The target is a helix-turn-helix transcriptional regulator from Bacillales.

Target sequence: MPLSVPIWNEGRVGSVLRLLLMMEFGTLINACRTRAGFSQEKLAEMLNRSRSCISKFEKNKKTVDAETFFRVLDLTNSKDILFSIASGVDFVTIAQQILQVTGVGG

Starting minibinder sequence: PKSLEEQAMEAGLRTLRAFFRFKEHMMENQAELKSKKGDKKRKRELEARARELFVEFVNAQTEFKRLYRLYMEELAANQ

Backbone model:
């Protein structure tokens, strides 16, 4: 599903906003951390952040910055997820793939 | 000199920064961007900025894809 030119030229602001609202980075952080076997406290220590901060990121109550998100992908050996994001694959699909790999069905 | 891995990861970070900038702009201004009653000149300015940010994201994404493919080919060749 490539997002190709010329999506923007059609003035579809509402569609873009809906896609952005579906992109929940906190869900990805939780999935990557869990797959790596890290507690929130352990990930917080590695990022030099409080456990409360990690919890808020994962619940989408605090907006994560690009550098912190990149660090999470690096620390959890999840750089393949960075490529998926760069290619335009939506986050719901990515989270489901991560959960299937860890064997967590539900 | 930087390795392909370092170049690819730096390009990935630049892509994330560009995407986060675009997302933040759209979300922070969504009320004005969706409004039919607001200042039309202001709305056009916000849309123009959004297009600029999106183009920056697409350009960064294109370079990142190129570098990541080269890096993956390097890994495969060294097996």
């Amino acid at each position: 599903m490539p997002l190709s030119v010329p999506i923007w030229n059609e003035g579809r602001v509402g569609s873009v906003l809906r896609l952005l609202l579906m992109m929940e980075f906190g869900t990805l952080i939780n999935a990557c951390r869990t797959r790596a076997g890290f507690s929130q406290e352990k990930l917080a220590e590695m990022l030099n952040r409080s456990r409360s901060c990690i919890s808020k990121f994962e619940k989408n109550k605090k907006t994560v910055d690009a550098e912190t998100f990149f660090r999470v992908l690096d620390l959890t050996n999840s750089k393949d997820i960075l490529f998926s994001i760069a290619s335009g694959v939506d986050f719901v699909t990515i989270a489901q793939q991560i959960l299937q790999v860890t064997g967590v069905g539900g | 000199p930087k390795s392909l891995e370092e170049q690819a990861m730096e390009a990935g970070l630049r892509t994330l920064r560009a995407f986060f900038r675009f997302k933040e702009h759209m979300m922070e201004n969504q009320a004005e961007l969706k409004s039919k009653k607001g200042d039309k000149k202001r709305k056009r300015e916000l849309e123009a900025r959004a297009r600029e940010l999106f183009v920056e994201f697409v350009n960064a994404q294109t370079e990142f894809k190129r570098l990541y493919r080269l890096y993956m080919e390097e890994l495969a060749a060294n097996q």

All structures and binding changes described here are computed predictions, and none has been measured.

## Step 1: Leu16 to Val

Leu16, on the binder's first helix, rests against the target's Phe69, Phe70 and Leu82. For Leu16 to Val, predicted binding is far lower, so the starting design remains the running best. No reliable pose emerges. Valine is shorter and branches closer to the backbone, so with its present neighbours it may fill this hydrophobic patch poorly.

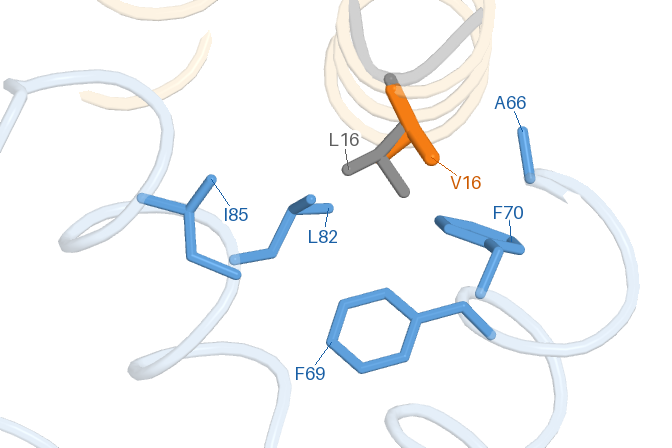
Leu16 (gray) to Val (orange), overlaid on the earlier pose, with target residues including Phe69, Phe70 and Leu82 in blue. Each close-up shows one of several predicted models, with close polar atoms joined by dashes; only those that persist from model to model count as bonds in the text.

## Step 2: Glu5 to Ala, Gly12 to Arg, Gln61 to Asp

These binder residues only graze the target: Glu5 at Lys79, Gly12 at Leu82, and Gln61 at Ile85 and Gly88. The computed verdict on the trio is worsened binding. The binder sits differently, with Arg12 on target Leu17, Asp61 on target Met23 and Ala5 free. Placing charges beside hydrophobic residues may be costly, though no edit is tested separately.

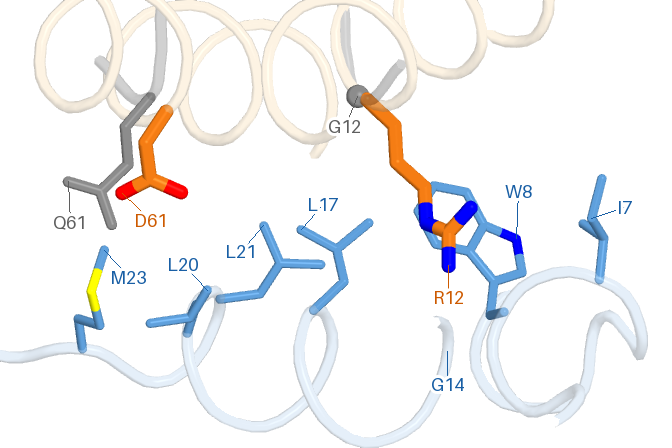
Gly12 to Arg and Gln61 to Asp near target Leu17 and Met23, with the old binder overlaid on the new pose.

## Step 3: Lys40 to Gln

Lys40, on the binder's second helix, has no lasting contact with the target. Per the model, Lys40 to Gln probably does not alter affinity, and the edit is not kept. Gln40 also stays clear of the target, which likely explains the indifference, although binder Lys23 loses touch with target Phe25.

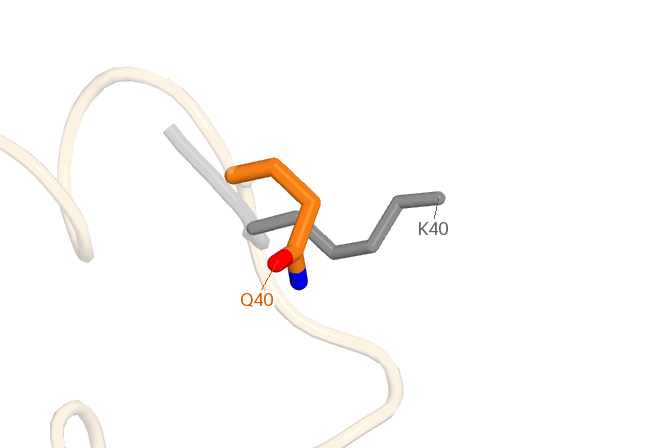
Lys40 to Gln, with no target residue near enough to draw.

## Step 4: Phe64 to Trp

The binder's Phe64 lies against Leu82, Phe83 and Ala86 on a target helix. The Trp variant is predicted to associate far less readily than the running best. It finds no dependable pose, suggesting that the fused double ring is too bulky for a site that accepts a single ring.

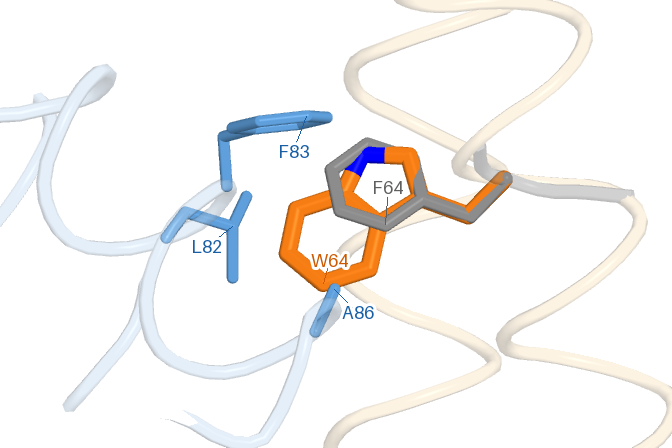
Phe64 to Trp, overlaid on the earlier pose beside target Leu82, Phe83 and Ala86.

## Step 5: Leu16 to Ile, Lys23 to Ser, Arg51 to Met

Binder Leu16 touches target Phe69, Phe70 and Leu82, while Lys23 meets target Leu20 and Phe25, and Arg51 meets target Trp8. For these three edits, predicted binding is far lower. The binder cannot be placed with confidence. Branching near the backbone at position 16, or losing lysine's long chain at 23, could each contribute.

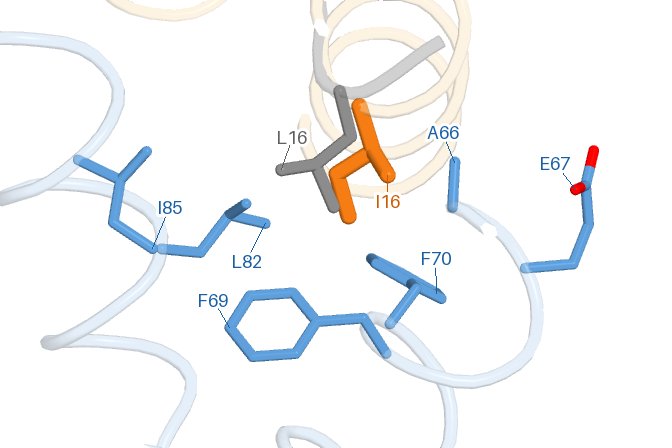
Leu16 to Ile, overlaid on the earlier pose beside target Phe69, Phe70 and Leu82.

## Step 6: Met9 to Leu

Met9, early in the binder's first helix, contacts target Phe70 and Lys79. The modelled verdict on Met9 to Leu is greatly worsened binding, with no trustworthy pose. Both residues are hydrophobic, so methionine's reach and flexibility may be what this spot requires.

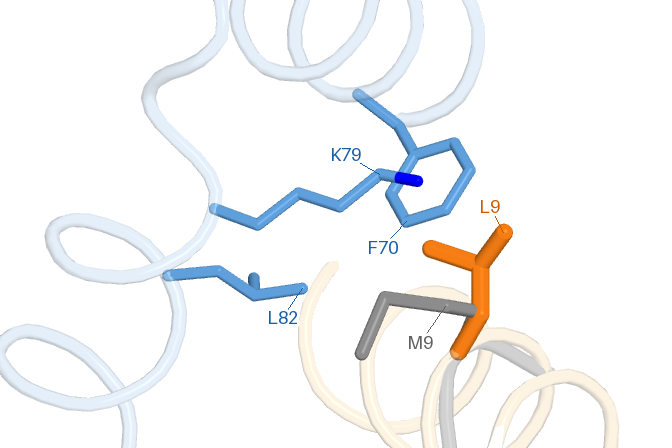
Met9 to Leu, overlaid on the earlier pose beside target Phe70, Lys79 and Leu82.

## Step 7: Phe19 to Leu, Phe20 to Met, Arg51 to Gln

Binder Phe19 touches target Leu20, Met23 and Phe25. Its neighbour Phe20 nestles among target Phe25, Val64, Asp65, Ala66 and Phe69, and Arg51 lies on target Trp8. Per the model, these edits probably boost affinity, and all three enter the running best.

Leu19 now touches target Met23 and Phe91, Met20 keeps every partner except Val64, and Gln51 stays on Trp8. Binder Leu16 and Arg17 both gain target Ala66, and Leu16 also reaches Phe25. Slimmer side chains may let the helix settle closer, though the credit belongs to the group.

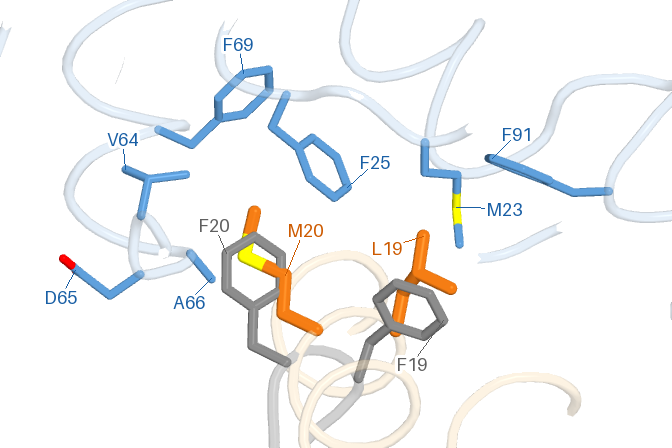
Phe19 to Leu and Phe20 to Met among target Met23, Phe25, Ala66, Phe69 and Phe91.

## Step 8: Met20 to Tyr

The binder's new Met20 sits among target Phe25, Asp65, Ala66 and Phe69. The Tyr variant is expected to associate far less readily than the running best, and its placement is uncertain. Since phenylalanine fits here in the starting design, the likely difficulty is tyrosine's hydroxyl, which needs extra room and is costly to remove from water.

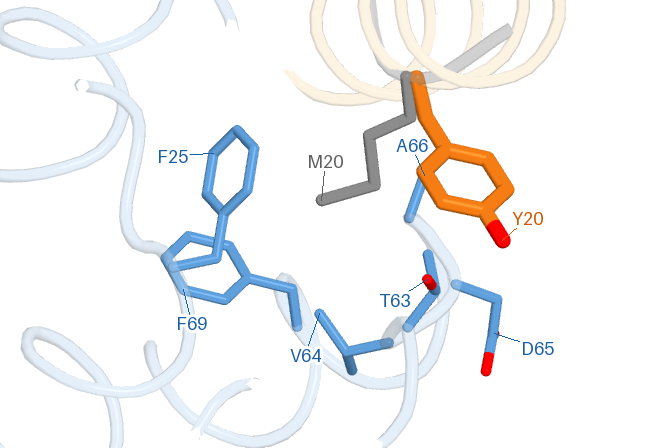
Met20 to Tyr, overlaid on the earlier pose beside target Phe25, Val64 and Phe69.

## Step 9: Arg17 to Gln

Binder Arg17 touches target Ala66 and forms a salt bridge with Glu67. For Arg17 to Gln, computed binding is lower. Gln17 keeps Ala66 and hydrogen-bonds to Glu67, but a neutral amide probably cannot replace the attraction between opposite charges. Target Leu21 also trades its contact with binder Met27 for a backbone hydrogen bond from Lys23.

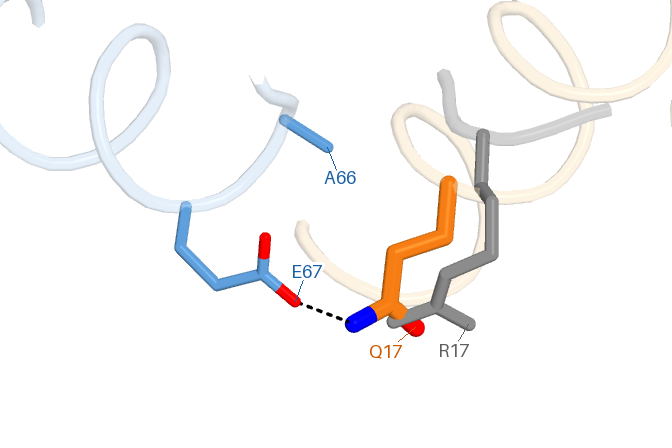
Arg17 to Gln beside target Ala66 and Glu67.

## Step 10: Leu19 to Asn, Lys23 to Met, Tyr68 to Arg

Binder Leu19 touches target Met23 and Phe91, Lys23 hydrogen-bonds to the target backbone at Leu20 and Met23, and Tyr68 leans on target Phe83. The predicted verdict is sharply worsened binding, without a settled pose. Two hydrophobic contacts receive more polar side chains and a hydrogen-bond donor disappears, any of which might matter.

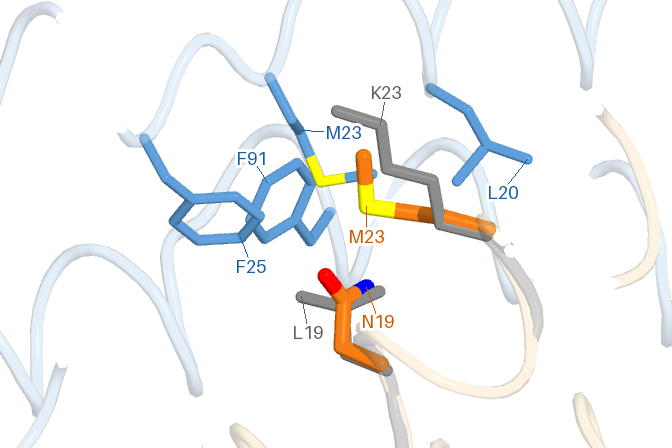
Leu19 to Asn and Lys23 to Met, overlaid on the earlier pose near target Leu20, Met23, Phe25 and Phe91.

## Step 11: Arg17 to Tyr, Met26 to Asp, Lys34 to Gln

Binder Arg17 pairs with target Glu67, Met26 covers target Trp8, Leu17 and Leu20, and Lys34 also touches Leu17. Per the model, this combination probably lowers affinity greatly. No convincing pose remains. Plausible causes include the missing salt bridge and an aspartate charge facing a hydrophobic surface.

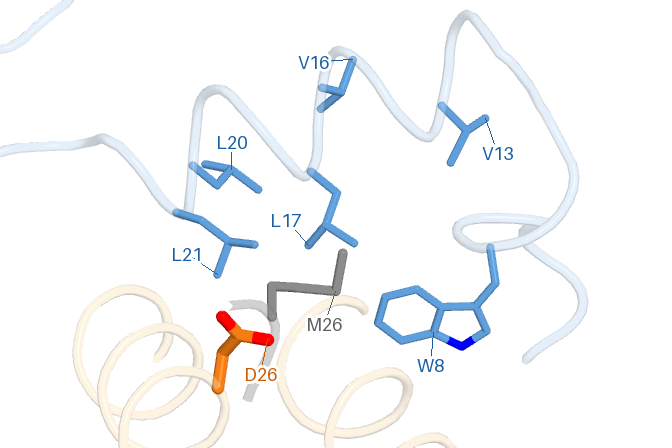
Met26 to Asp near target Trp8, Leu17 and Leu20.

## Step 12: Met27 to Phe, Val58 to Ile, Tyr68 to Val

Binder Met27 touches target Leu21 and Tyr68 touches target Phe83, while Val58 has no regular partner. The variant is predicted to associate far less readily than the running best.

Phe27 spreads over target Leu17, Leu20 and Leu21, Val68 keeps Phe83, and Ile58 stays free. However, the pose shifts: binder Leu16 and Arg17 lose target Ala66, and Lys65 loses target Ser87. Extra local contact may come at the expense of the overall fit.

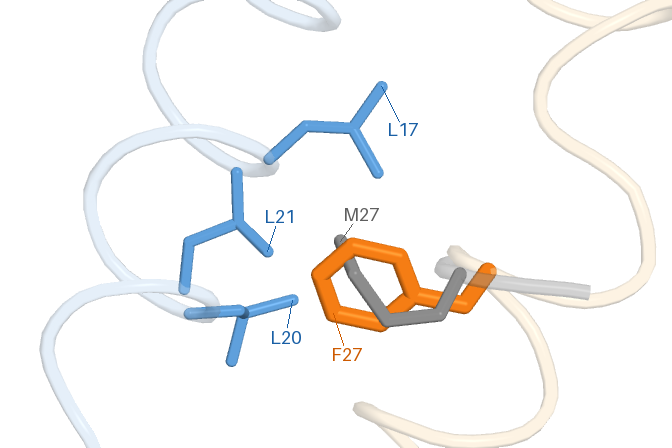
Met27 to Phe against target Leu17, Leu20 and Leu21.

## Step 13: Phe54 to His

Phe54, on the binder's second helix, makes no persistent target contact. For Phe54 to His, predicted binding is far higher, and the edit joins the running best.

His54 hydrogen-bonds to the backbone of target Leu3 and Val5 and rests on Ile7. Binder Phe57 and Val58 gain target Leu3 and Ser4 respectively, while Gln61 loses target Ala86. Histidine's ring nitrogens offer bonds that phenylalanine cannot make, and probably help engage the target's N-terminal stretch.

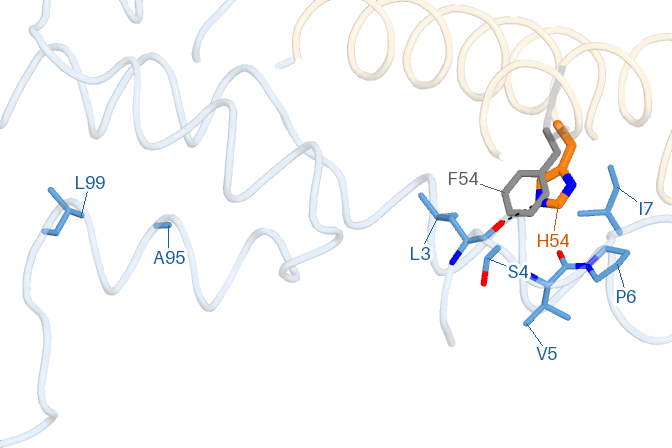
Phe54 to His beside target Leu3, Ser4, Val5 and Ile7.

## Step 14: Glu5 to Gln, Phe22 to Val, Lys65 to Pro

Binder Phe22 contacts target Ile7, Val16 and Leu20, Lys65 contacts target Ser87, and Glu5 is unengaged. The computed verdict is much worse binding. Val22 touches target Trp8 and Leu20, Pro65 touches target Phe83, and Gln5 remains free, while binder His54 loses its bond to target Leu3. Removing a large ring and putting proline inside a helix are both likely liabilities.

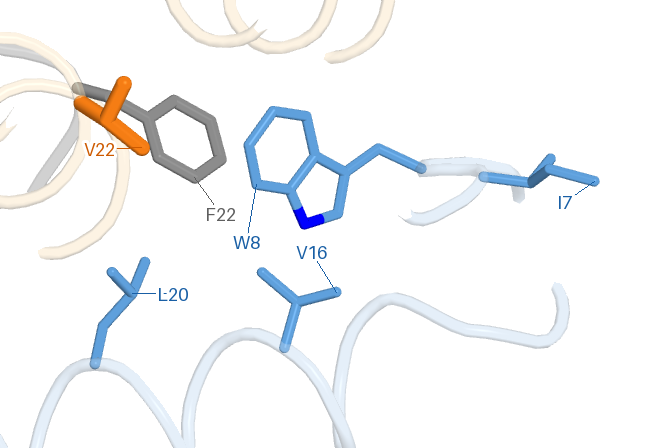
Phe22 to Val among target Ile7, Trp8, Val16 and Leu20.

## Step 15: Ala8 to Ile, Arg17 to Tyr, Ala50 to Pro

Binder Ala8 has no stable partner, Arg17 holds target Ala66 and Glu67, and Ala50 brushes target Ile7. Per the model, these edits probably lower affinity steeply. There is no reliable pose to inspect, but tyrosine cannot supply the salt bridge, and proline may distort the second helix.

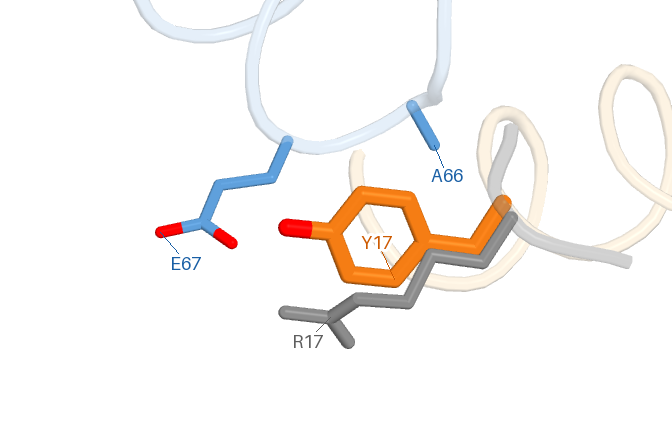
Arg17 to Tyr beside target Ala66 and Glu67.

## Step 16: Met20 to Tyr, Leu33 to Phe, Val58 to His

Binder Met20 occupies the pocket by target Phe25 and Phe69, Leu33 grazes target Val13, and Val58 touches target Ser4. The variant is expected to associate far less readily than the running best.

Tyr20 hydrogen-bonds to the backbone of target Val64 but loses Phe69. Phe33 settles on Val13, and His58 leaves Ser4. Together with step 8, this suggests that the hydroxyl's bond does not repay the disturbed packing, although the other edits may contribute.

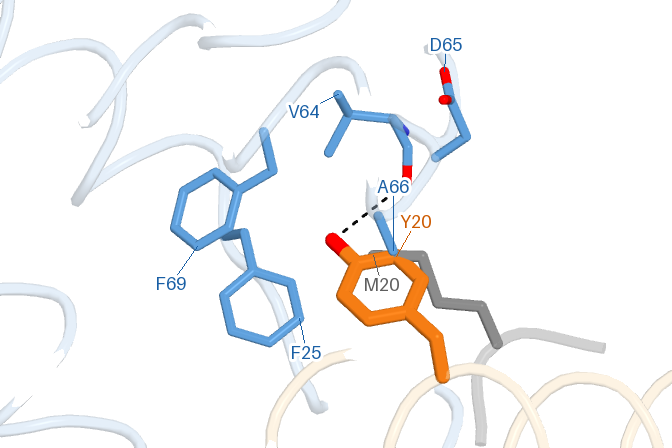
Met20 to Tyr among target Phe25, Val64, Asp65, Ala66 and Phe69.

## Step 17: Leu13 to Lys, Leu16 to Val, Glu47 to Val

Binder Leu13 touches target Phe70, Leu16 touches target Phe25, Ala66, Phe69 and Leu82, and Glu47 has no lasting contact. For this trio, predicted binding is higher, and all three pass into the running best.

Lys13 lies along target Phe70 and Leu82, Val16 meets target Phe25, Phe70, Leu82 and Ile85, and Val47 reaches target Trp8. Binder Lys43 gains a salt bridge with target Glu10, though His54 loses its bond to Leu3. Val16 alone fares badly in step 1, so its effect apparently depends on the accompanying edits or those adopted since.

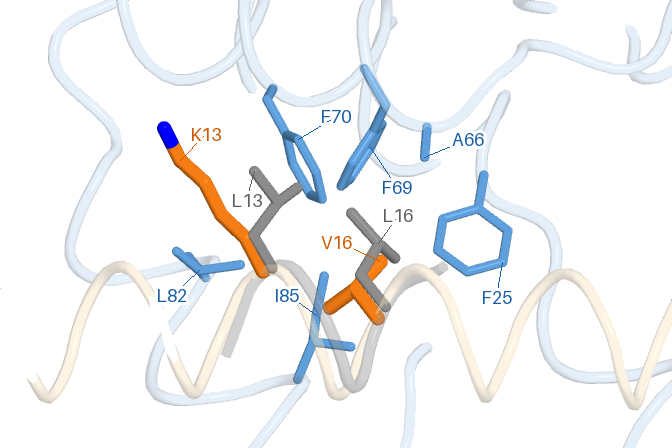
Leu13 to Lys and Leu16 to Val near target Phe25, Phe70, Leu82 and Ile85.

## Step 18: Phe64 to Tyr

Binder Phe64 now rests on target Phe83, Ala86 and Ser87. The modelled verdict on Phe64 to Tyr is roughly steady binding, so phenylalanine stays. Tyr64 keeps those partners and hydrogen-bonds to Ser87 and the Phe83 backbone, while binder Val16 and Lys65 lose target Phe25 and Ser87 respectively. The gains and losses may cancel.

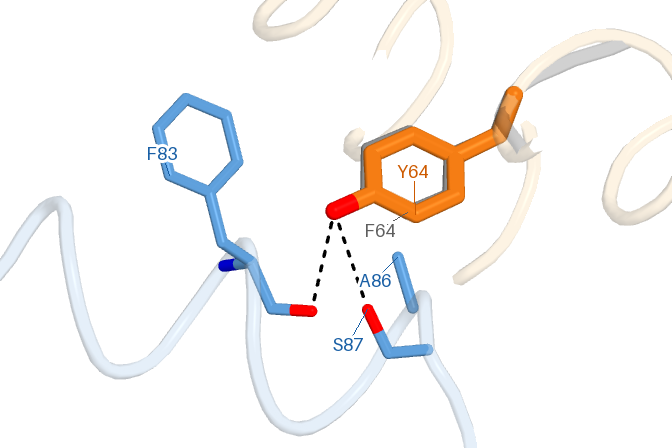
Phe64 to Tyr beside target Phe83, Ala86 and Ser87.

## Step 19: Met20 to Phe

Binder Met20 still touches target Phe25, Asp65, Ala66 and Phe69. Per the model, restoring phenylalanine probably leaves affinity about the same, and methionine is retained. Phe20 adds target Val64, while binder Val16 loses target Phe25. The pocket seems to accept either nonpolar side chain.

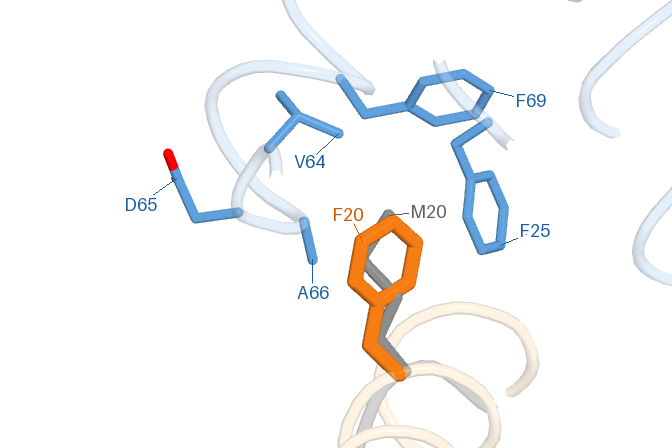
Met20 to Phe among target Phe25, Val64, Asp65, Ala66 and Phe69.

## The final design

The overall best comes from step 17 and is predicted to bind far better than the start, with a confidently modelled interface. It carries Leu13 to Lys, Leu16 to Val, Phe19 to Leu, Phe20 to Met, Glu47 to Val, Arg51 to Gln and Phe54 to His.

Final sequence: PKSLEEQAMEAGKRTVRALMRFKEHMMENQAELKSKKGDKKRKRELVARAQELHVEFVNAQTEFKRLYRLYMEELAANQ

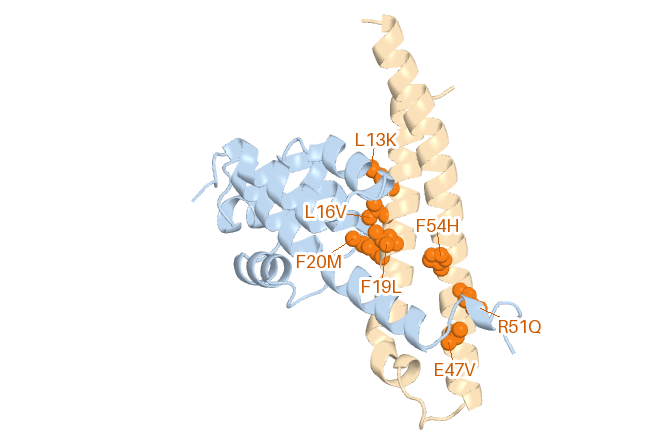
The final complex, with the target pale blue, the binder pale orange and side chains that differ from the start as orange spheres.

## What this target wants

The predictions favor a closely fitted hydrophobic face on the binder's first helix. Met9, Val16 and the long chain of Lys13 cover the area around target Phe70 and Leu82. Met or Phe at 20 fills the pocket by target Phe25 and Phe69, Leu19 meets target Met23, and Phe22, Met26 and Met27 surround target Leu20. On the second helix, Phe or Tyr at 64 joins Tyr68 against target Phe83.

The favored polar residues are Arg17 opposite target Glu67, Lys23 against the target backbone, and His54, the only single edit to bring a large predicted gain. In the final design His54 rests on target Trp8 alongside binder Val47 and Gln51, so its earlier backbone bonds may not be its whole value.

The predictions argue against Leu at 9, Gln at 17, Tyr at 20, Trp at 64, and Val at 16 in the otherwise unchanged starting binder. Less directly, because these come in groups, they also discourage prolines within the helices and charged or polar replacements at hydrophobic positions 19 and 26.